# Side chains at the interface of a minibinder and a VapC toxin

The target is a type II toxin-antitoxin system VapC family toxin from Halobacteriales.

Target sequence: MATYMVDAVALLRYLVDELPDAADEVFSRAEQGIDVLQAPDVQVAEALYQVDNGGVVAGIKLQGDPRETLRRLVTNGPVKVTSIGEHELAVFASEIDLYTMHDGLLASAHRVQNTKAIVTNDEAFSGEETVWN

Starting binder sequence: SAIEAAKRALLTIFFALRKSPEGRERLRRIFDRAAEADLSFIQKRQTRHLHRQIVSGKGSKEEFLQFLQSPNGEAVFEALRRAAREELA

Here is the predicted structure of the unmutated complex.
Amino acid sequence: MATYMVDAVALLRYLVDELPDAADEVFSRAEQGIDVLQAPDVQVAEALYQVDNGGVVAGIKLQGDPRETLRRLVTNGPVKVTSIGEHELAVFASEIDLYTMHDGLLASAHRVQNTKAIVTNDEAFSGEETVWN
Amino acid sequence: SAIEAAKRALLTIFFALRKSPEGRERLRRIFDRAAEADLSFIQKRQTRHLHRQIVSGKGSKEEFLQFLQSPNGEAVFEALRRAAREELA
């Protein structure tokens, strides 16, 4: 059993079934209950916001109900939500110069939860253990 | 059990089909048809994932059997069984 942290782009790519092979395997193992996939609450909120606003991911225009999206990702889906709390903020404050706000909160959740890797295509995380292709 | 034997037989067929270009094309049609069945979002994703693993040579027959015995895997199995029957008739 391995535990992973995931960003909003990966969540959106999952929703349109356009994940690259390695990321797809992480989500598939989480769907089967073999591995654990976590997302910070702020990353889930970003994904819901993009669905509501009709953003584009992997060349596909997002359309949908944010409530159904939350059910698909979390309630009936493979993602467990991690709250950004005082422990995450303490890490975030100590590393505030390394990342932008959203990236820093994701990295902080990764550290506090001691996840194996971050499922992301963002090169800002090149210094972290990541899964994508 | 009879259902477990049916799952093993189906996997044996898929493993035989993957050995040739024509067989892999038949596998693709079987899996595409199964993914179009009345399956949940997750079940459709798991059907496509199983196809990719079989074709790429990843995983084992026993791991696939164990998946097909899970709640989602039972629905995927029935969709694949039907699709295989139609394609190979």

Nothing here is measured in a laboratory: every structure and every outcome is a computed prediction.

## The middle of the binder's third helix

What does Q46H do to the starting design? The substitution is computed to be unfavorable, so the starting design remains the incumbent, the best design so far. Gln46, in the binder's helix 3, only grazes the target's Glu31 and Gln32, and with histidine there the complex has no reliable predicted arrangement. A rigid ring may fit less easily than a flexible amide, but such faint contacts do little to explain the loss.

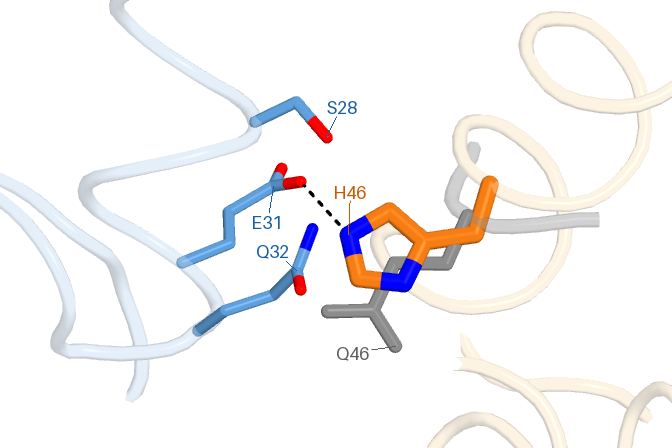
Q46H beside the target's Ser28, Glu31 and Gln32, with the old side chain in gray, the new one in orange and target residues in blue. Dashes in these pictures mark polar contacts in a single prediction; the text counts only contacts that most of the models share.

How does R45N fare next door? It brings a large predicted loss. The binder's Arg45 forms salt bridges with the target's Asp17, Asp24 and Glu31, hydrogen bonds to Ser28, and rests against Tyr14 and Asp17. The asparagine variant cannot be placed on the target with confidence. A short, neutral amide probably has neither the reach nor the charge to serve three carboxylates.

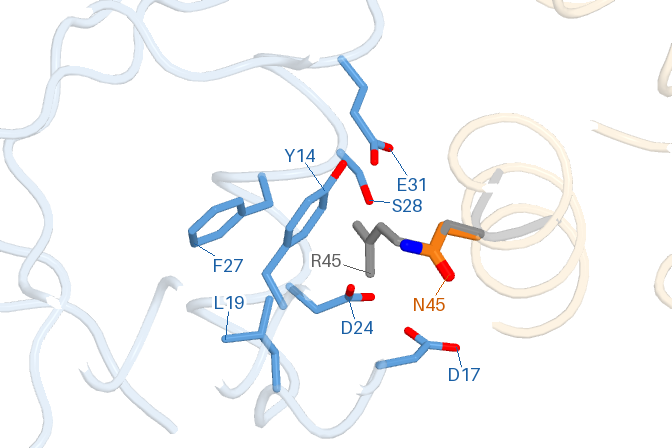
R45N, overlaid on the earlier design's pose, among the target's Tyr14, Asp17, Asp24, Ser28 and Glu31.

## The patch around the target's Tyr14

What happens with F41V, one helical turn earlier? This variant comes out far behind in the prediction. The binder's Phe41 lies against the target's Tyr14, Leu15 and Arg72, whereas valine leaves the binding mode uncertain. Valine is hydrophobic too, but it is likely too small to cover the same surface.

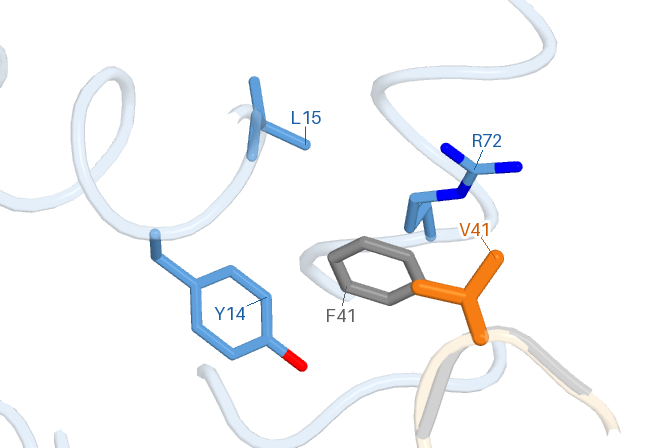
F41V, superimposed on the earlier design's pose, near the target's Tyr14, Leu15 and Arg72.

And what of F41L? It is predicted to diminish binding sharply. Leucine is longer than valine, yet again no dependable complex emerges to replace the one in which Phe41 meets the target's Tyr14, Leu15 and Arg72. Hydrophobicity alone seems insufficient, and the broad, flat shape of the ring may matter.

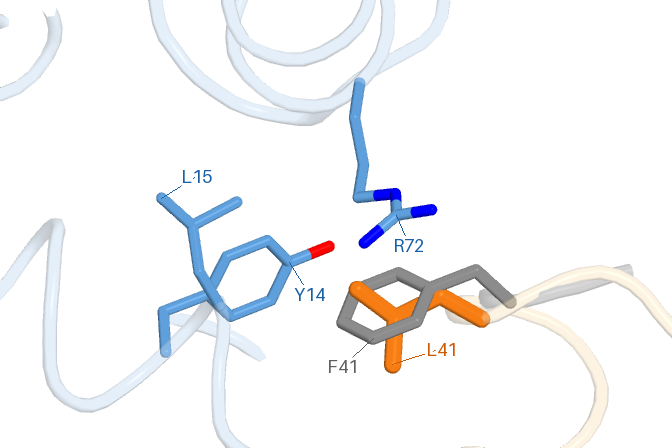
F41L with the target's Tyr14, Leu15 and Arg72.

How does F41Y compare with the incumbent? It is predicted to be harmless, with no clear gain, and is not carried forward. Tyrosine keeps the packing on the target's Tyr14 and Arg72, trades Leu15 for Asp17, and hydrogen bonds to the backbone of Tyr14 and Asp17. Elsewhere, the binder's Gln46 gains a hydrogen bond and packing with the target's Gln32. The shared aromatic ring appears to be what counts, since the extra bonds bring no net benefit.

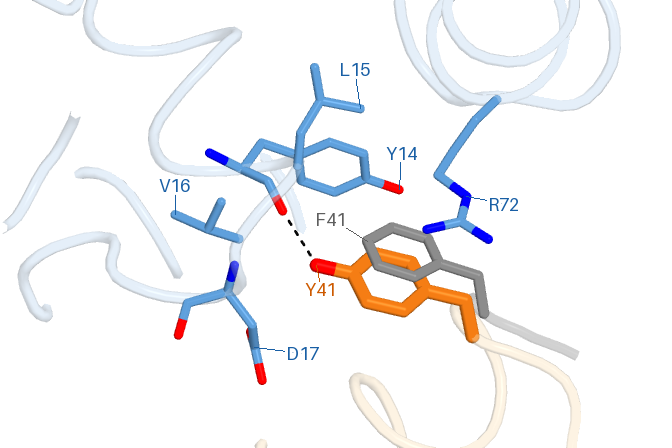
F41Y alongside the target's Tyr14, Leu15, Asp17 and Arg72.

What is the effect of F41K? The substitution is computed to be highly unfavorable. The packing of Phe41 on the target's Tyr14, Leu15 and Arg72 gives way to a complex too uncertain to interpret. Lysine offers no ring, and it may also bring its positive charge uncomfortably close to that of Arg72.

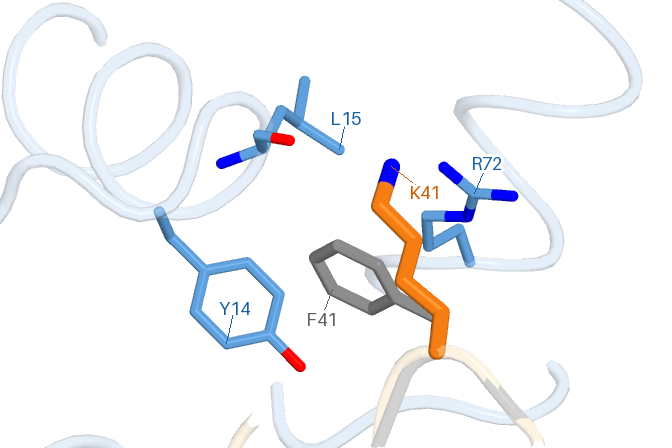
F41K, set onto the earlier design's pose, next to the target's Tyr14, Leu15 and Arg72.

## Facing the target's acidic residues

Where does R45M leave the design? It lands far behind the incumbent in the prediction. Methionine has much of arginine's length and flexibility, but cannot form salt bridges with the target's Asp17, Asp24 and Glu31, and the variant finds no convincing position on the target. Taken with the asparagine result, this suggests that the charged tip of Arg45 matters, beyond any packing by its stem.

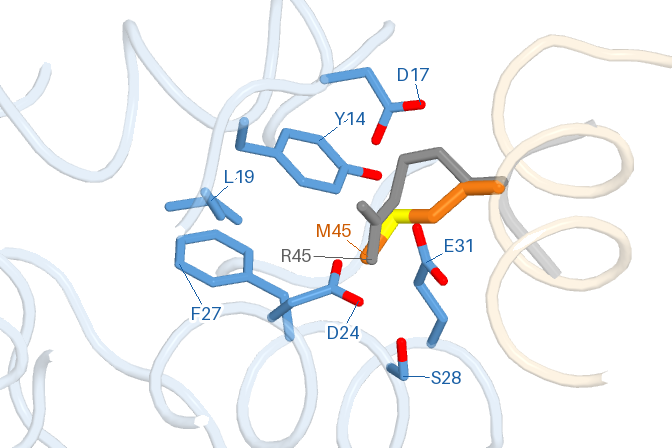
R45M, overlaid on the earlier design's pose, amid the target's Tyr14, Asp17, Asp24, Ser28 and Glu31.

What follows from R48D, a turn further along helix 3? The result is a steep predicted loss. The binder's Arg48 pairs with the target's Asp17 in a salt bridge, while the aspartate variant yields no trustworthy structure of the complex. Reversing the charge plausibly turns attraction into repulsion beside an acidic surface.

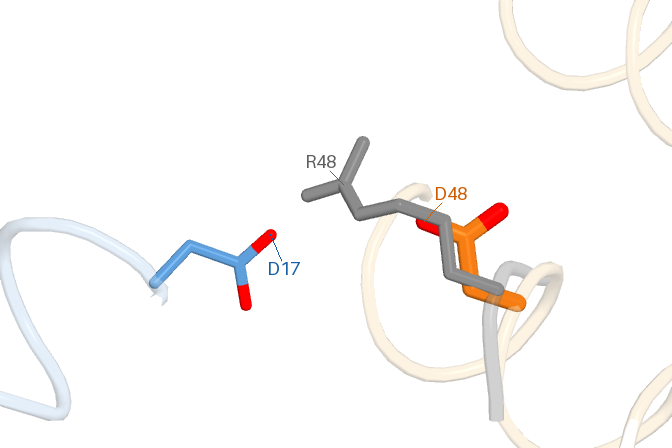
R48D opposite the target's Asp17.

How does the design respond to H49T? The substitution is predicted to be harmful. The binder's His49 both hydrogen bonds to and packs against the target's Glu25 and Ser28, and with threonine the placement of the binder becomes doubtful. Threonine can form hydrogen bonds, but it is probably too short to stand in for the ring.

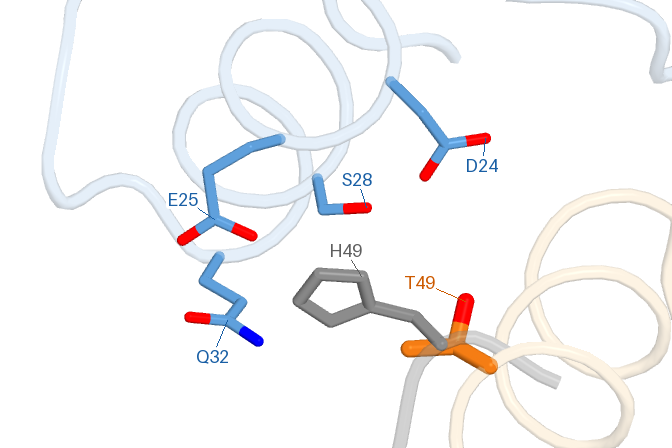
H49T near the target's Asp24, Glu25, Ser28 and Gln32.

And how does it respond to H49Y? This substitution is predicted to boost binding greatly, and the variant becomes the incumbent. Tyrosine gives up histidine's hydrogen bond to the target's Ser28, but keeps one to Glu25 and extends the packing from Glu25 and Ser28 to Gln32. Other binder residues gain contacts as well: Phe41 packs on the target's Asp17, Arg45 packs on Glu31, and Gln46 hydrogen bonds to the backbone of Glu31. The larger ring seems to cover more of the target's helix and may seat the whole of helix 3 more snugly.

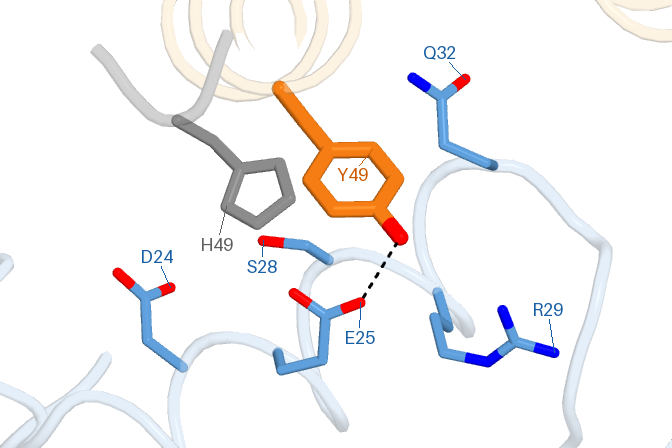
H49Y with the target's Asp24, Glu25, Ser28, Arg29 and Gln32.

## Along the target-facing side of helix 3

With Tyr49 now in place, what does I42N do? It is computed to be strongly unfavorable. In the incumbent, Ile42 nestles against the target's Glu31 and Gly77, whereas asparagine hydrogen bonds to Tyr14 and the backbone of Arg72. The binder's Gln46 gains packing on the target's Glu31, and the binder's Asn72 bonds to the backbone of the target's Asn76. However, Phe41 loses its packing on the target's Asp17, and Arg48 loses a salt bridge it makes with Asp24 in the incumbent. The new hydrogen bonds apparently cannot repay the loss of a close nonpolar fit.

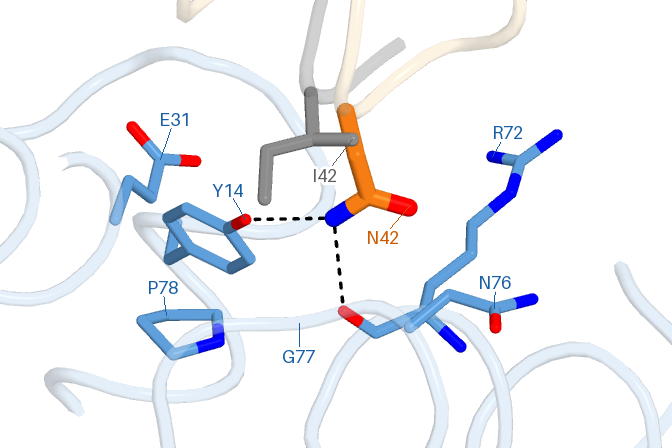
I42N among the target's Tyr14, Glu31, Arg72, Asn76 and Gly77.

What comes of F41D? The variant falls far behind in the prediction. The incumbent's Phe41 packs on the target's Tyr14, Asp17 and Arg72, and aspartate replaces all of this with a salt bridge to Arg72. The binder's Gln46 also picks up packing on the target's Gln32. Complementing one charge seems a poor exchange for the ring, in keeping with every other nonaromatic residue tried here.

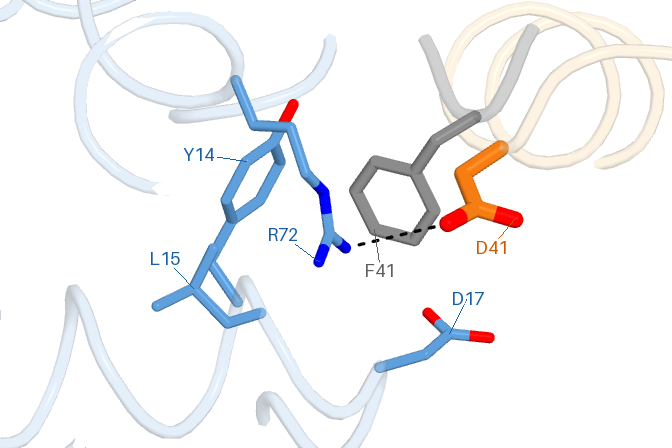
F41D beside the target's Tyr14, Leu15, Asp17 and Arg72.

How does R48L turn out? It is predicted to diminish binding severely. The incumbent's Arg48 bridges to both Asp17 and Asp24 of the target, while leucine makes no lasting contact. The binder's Gln46 gains packing on the target's Gln32, but Phe41 no longer packs on Asp17. The lost salt bridges and the shift at Phe41 may both contribute.

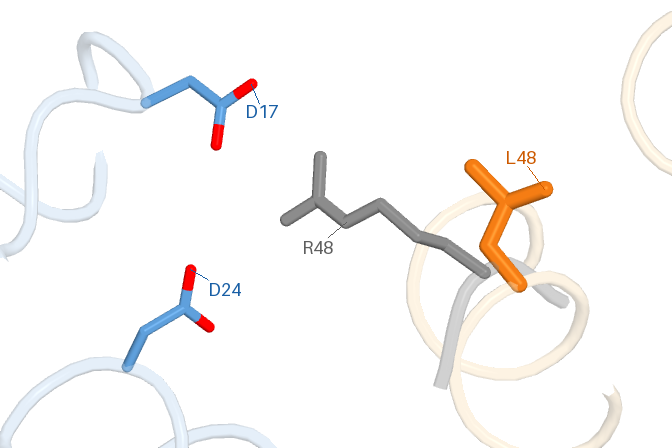
R48L across from the target's Asp17 and Asp24.

What about R48Y at the same position? The prediction is essentially unchanged, and the incumbent stays. Tyrosine also gives up both salt bridges and has no persistent contact with the target. The binder's Gln46 exchanges its bond to the backbone of the target's Glu31 for hydrogen bonds to Glu31, Gln32 and the backbone of Ser28, while Tyr49 loses its bond to Glu25 and its packing on Gln32. The rearrangement of Gln46 may compensate, though the contacts do not settle why tyrosine is tolerated. The salt bridges of Arg48 are evidently not indispensable in the prediction.

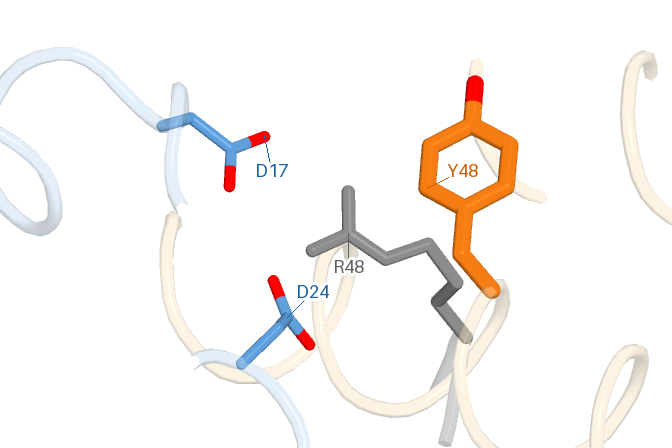
R48Y with the target's Asp17 and Asp24.

What does R45G do to the incumbent? It produces a heavy predicted loss. Glycine removes the side chain that forms salt bridges with the target's Asp17, Asp24 and Glu31, bonds to Ser28, and packs on Tyr14 and Glu31. No credible binding arrangement remains. Glycine may also loosen the helix, but the similar results with asparagine and methionine point to the missing arginine as the main cause.

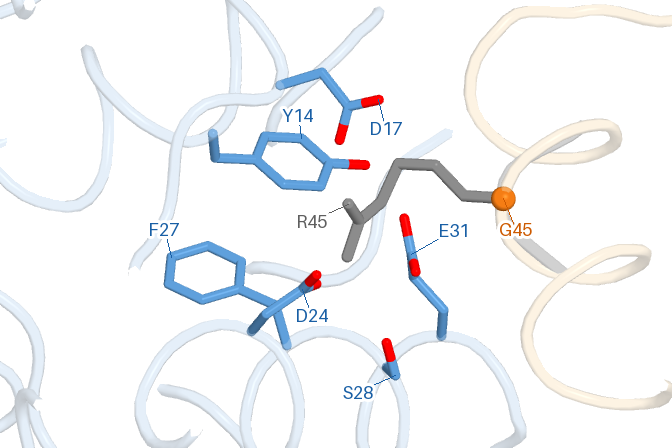
R45G, placed on the earlier design's pose, with the target's Tyr14, Asp17, Asp24, Ser28 and Glu31.

How does R48Q fare? It is predicted to be very harmful. Glutamine is polar, yet it holds no stable contact in place of the salt bridges to the target's Asp17 and Asp24. As with leucine, and unlike with tyrosine, the binder's Phe41 loses its packing on Asp17. One possibility is that a large side chain at position 48 helps keep this part of the helix seated.

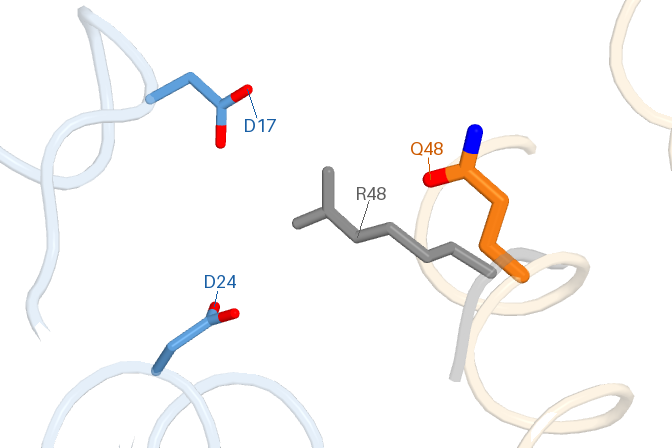
R48Q facing the target's Asp17 and Asp24.

## Around the target's Gln32

What is the result of Y49S? The substitution is computed to be very unfavorable. The binder's Tyr49 bonds to the target's Glu25 and lies along Glu25, Ser28 and Gln32, whereas serine keeps no consistent contact. The contacts that Phe41, Arg45 and Gln46 gained on the arrival of tyrosine disappear as well. As with threonine, a hydroxyl on a short side chain seems no replacement for a ring.

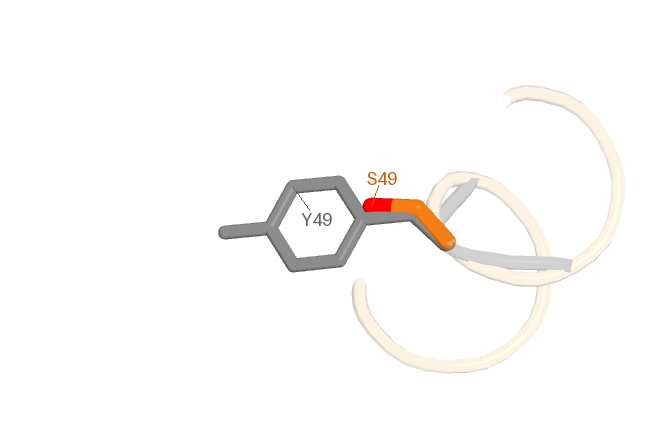
Y49S, with the old binder overlaid on the new pose and no target residue near enough to draw.

What happens with F67K, in the binder's helix 4? The variant comes out well behind, a large predicted loss. Lysine packs on the target's Gln32 just as Phe67 does. The binder's Gln46 switches from the backbone of the target's Glu31 to hydrogen bonds with Glu31, Gln32 and the backbone of Ser28, and Arg48 loses its salt bridge to Asp24. These changes do not clearly account for so large an effect. The phenylalanine ring may provide a better fit or help support the binder's own fold.

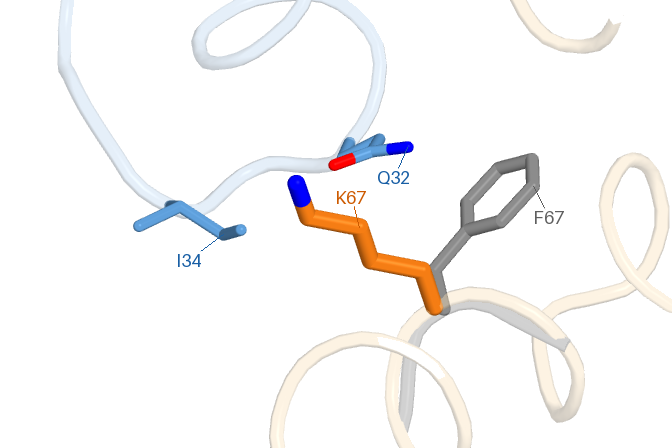
F67K near the target's Gln32 and Ile34, with the old binder overlaid on the new pose.

What does T47V do, back in helix 3? It is predicted to be helpful, and this variant becomes the incumbent. Neither threonine nor valine stays in contact with the target, so the effect is presumably indirect. The neighboring Gln46 trades its bond to the backbone of the target's Glu31 for hydrogen bonds to Glu31, Gln32 and the backbone of Ser28, while Tyr49 loses its bond to Glu25. The same Gln46 bonds appear with R48Y and F67K, so they cannot alone explain the gain. Replacing a hydroxyl with a methyl group may improve packing within the binder.

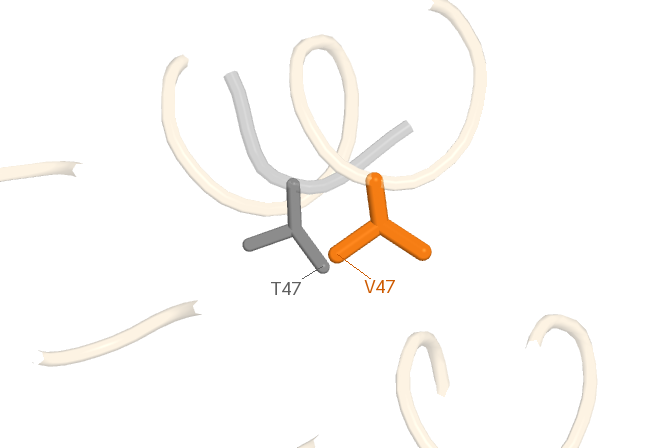
T47V, with no target residue close enough to be drawn.

## What the target wants from a binder

The best design overall carries H49Y and T47V. It comes out far ahead of the starting design in the prediction, and its interface is modelled with confidence.

Final binder sequence: SAIEAAKRALLTIFFALRKSPEGRERLRRIFDRAAEADLSFIQKRQVRYLHRQIVSGKGSKEEFLQFLQSPNGEAVFEALRRAAREELA

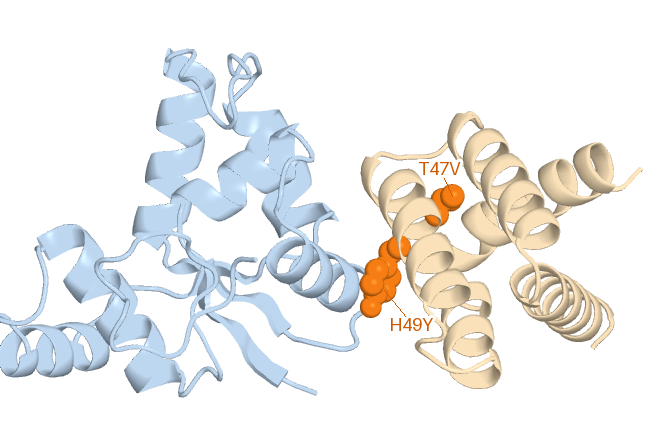
The whole final complex, with the target in pale blue, the binder in pale orange and the side chains that differ from the start as orange spheres.

The predictions favor a binder whose helix 3 presents arginines to the target's acidic residues, with an aromatic ring on either side. Arg45 is central, pairing with the target's Asp17, Asp24 and Glu31, and every replacement tried brings a large predicted loss. Arg48 adds salt bridges to Asp17 and Asp24, and tyrosine is its only tolerated substitute among those tried. Arg52 also pairs with Asp24, but its importance is untested.

At position 41, the predictions favor phenylalanine or tyrosine against the target's Tyr14, Asp17 and Arg72. At position 49, they favor tyrosine lying along Glu25, Ser28 and Gln32, where its breadth seems to matter more than its hydrogen bond. On thinner evidence, they prefer nonpolar Ile42 against the target's Glu31, a flexible Gln46 bonding to Ser28, Glu31 and Gln32, Phe67 against Gln32, and valine at position 47, which makes no lasting contact with the target.

The changes to avoid, by these predictions, are removing Arg45, putting aspartate, leucine or glutamine at position 48, replacing the rings at 41, 49 or 67 with the nonaromatic side chains tried, and giving up close packing at 41 or 42 for a new salt bridge or hydrogen bond.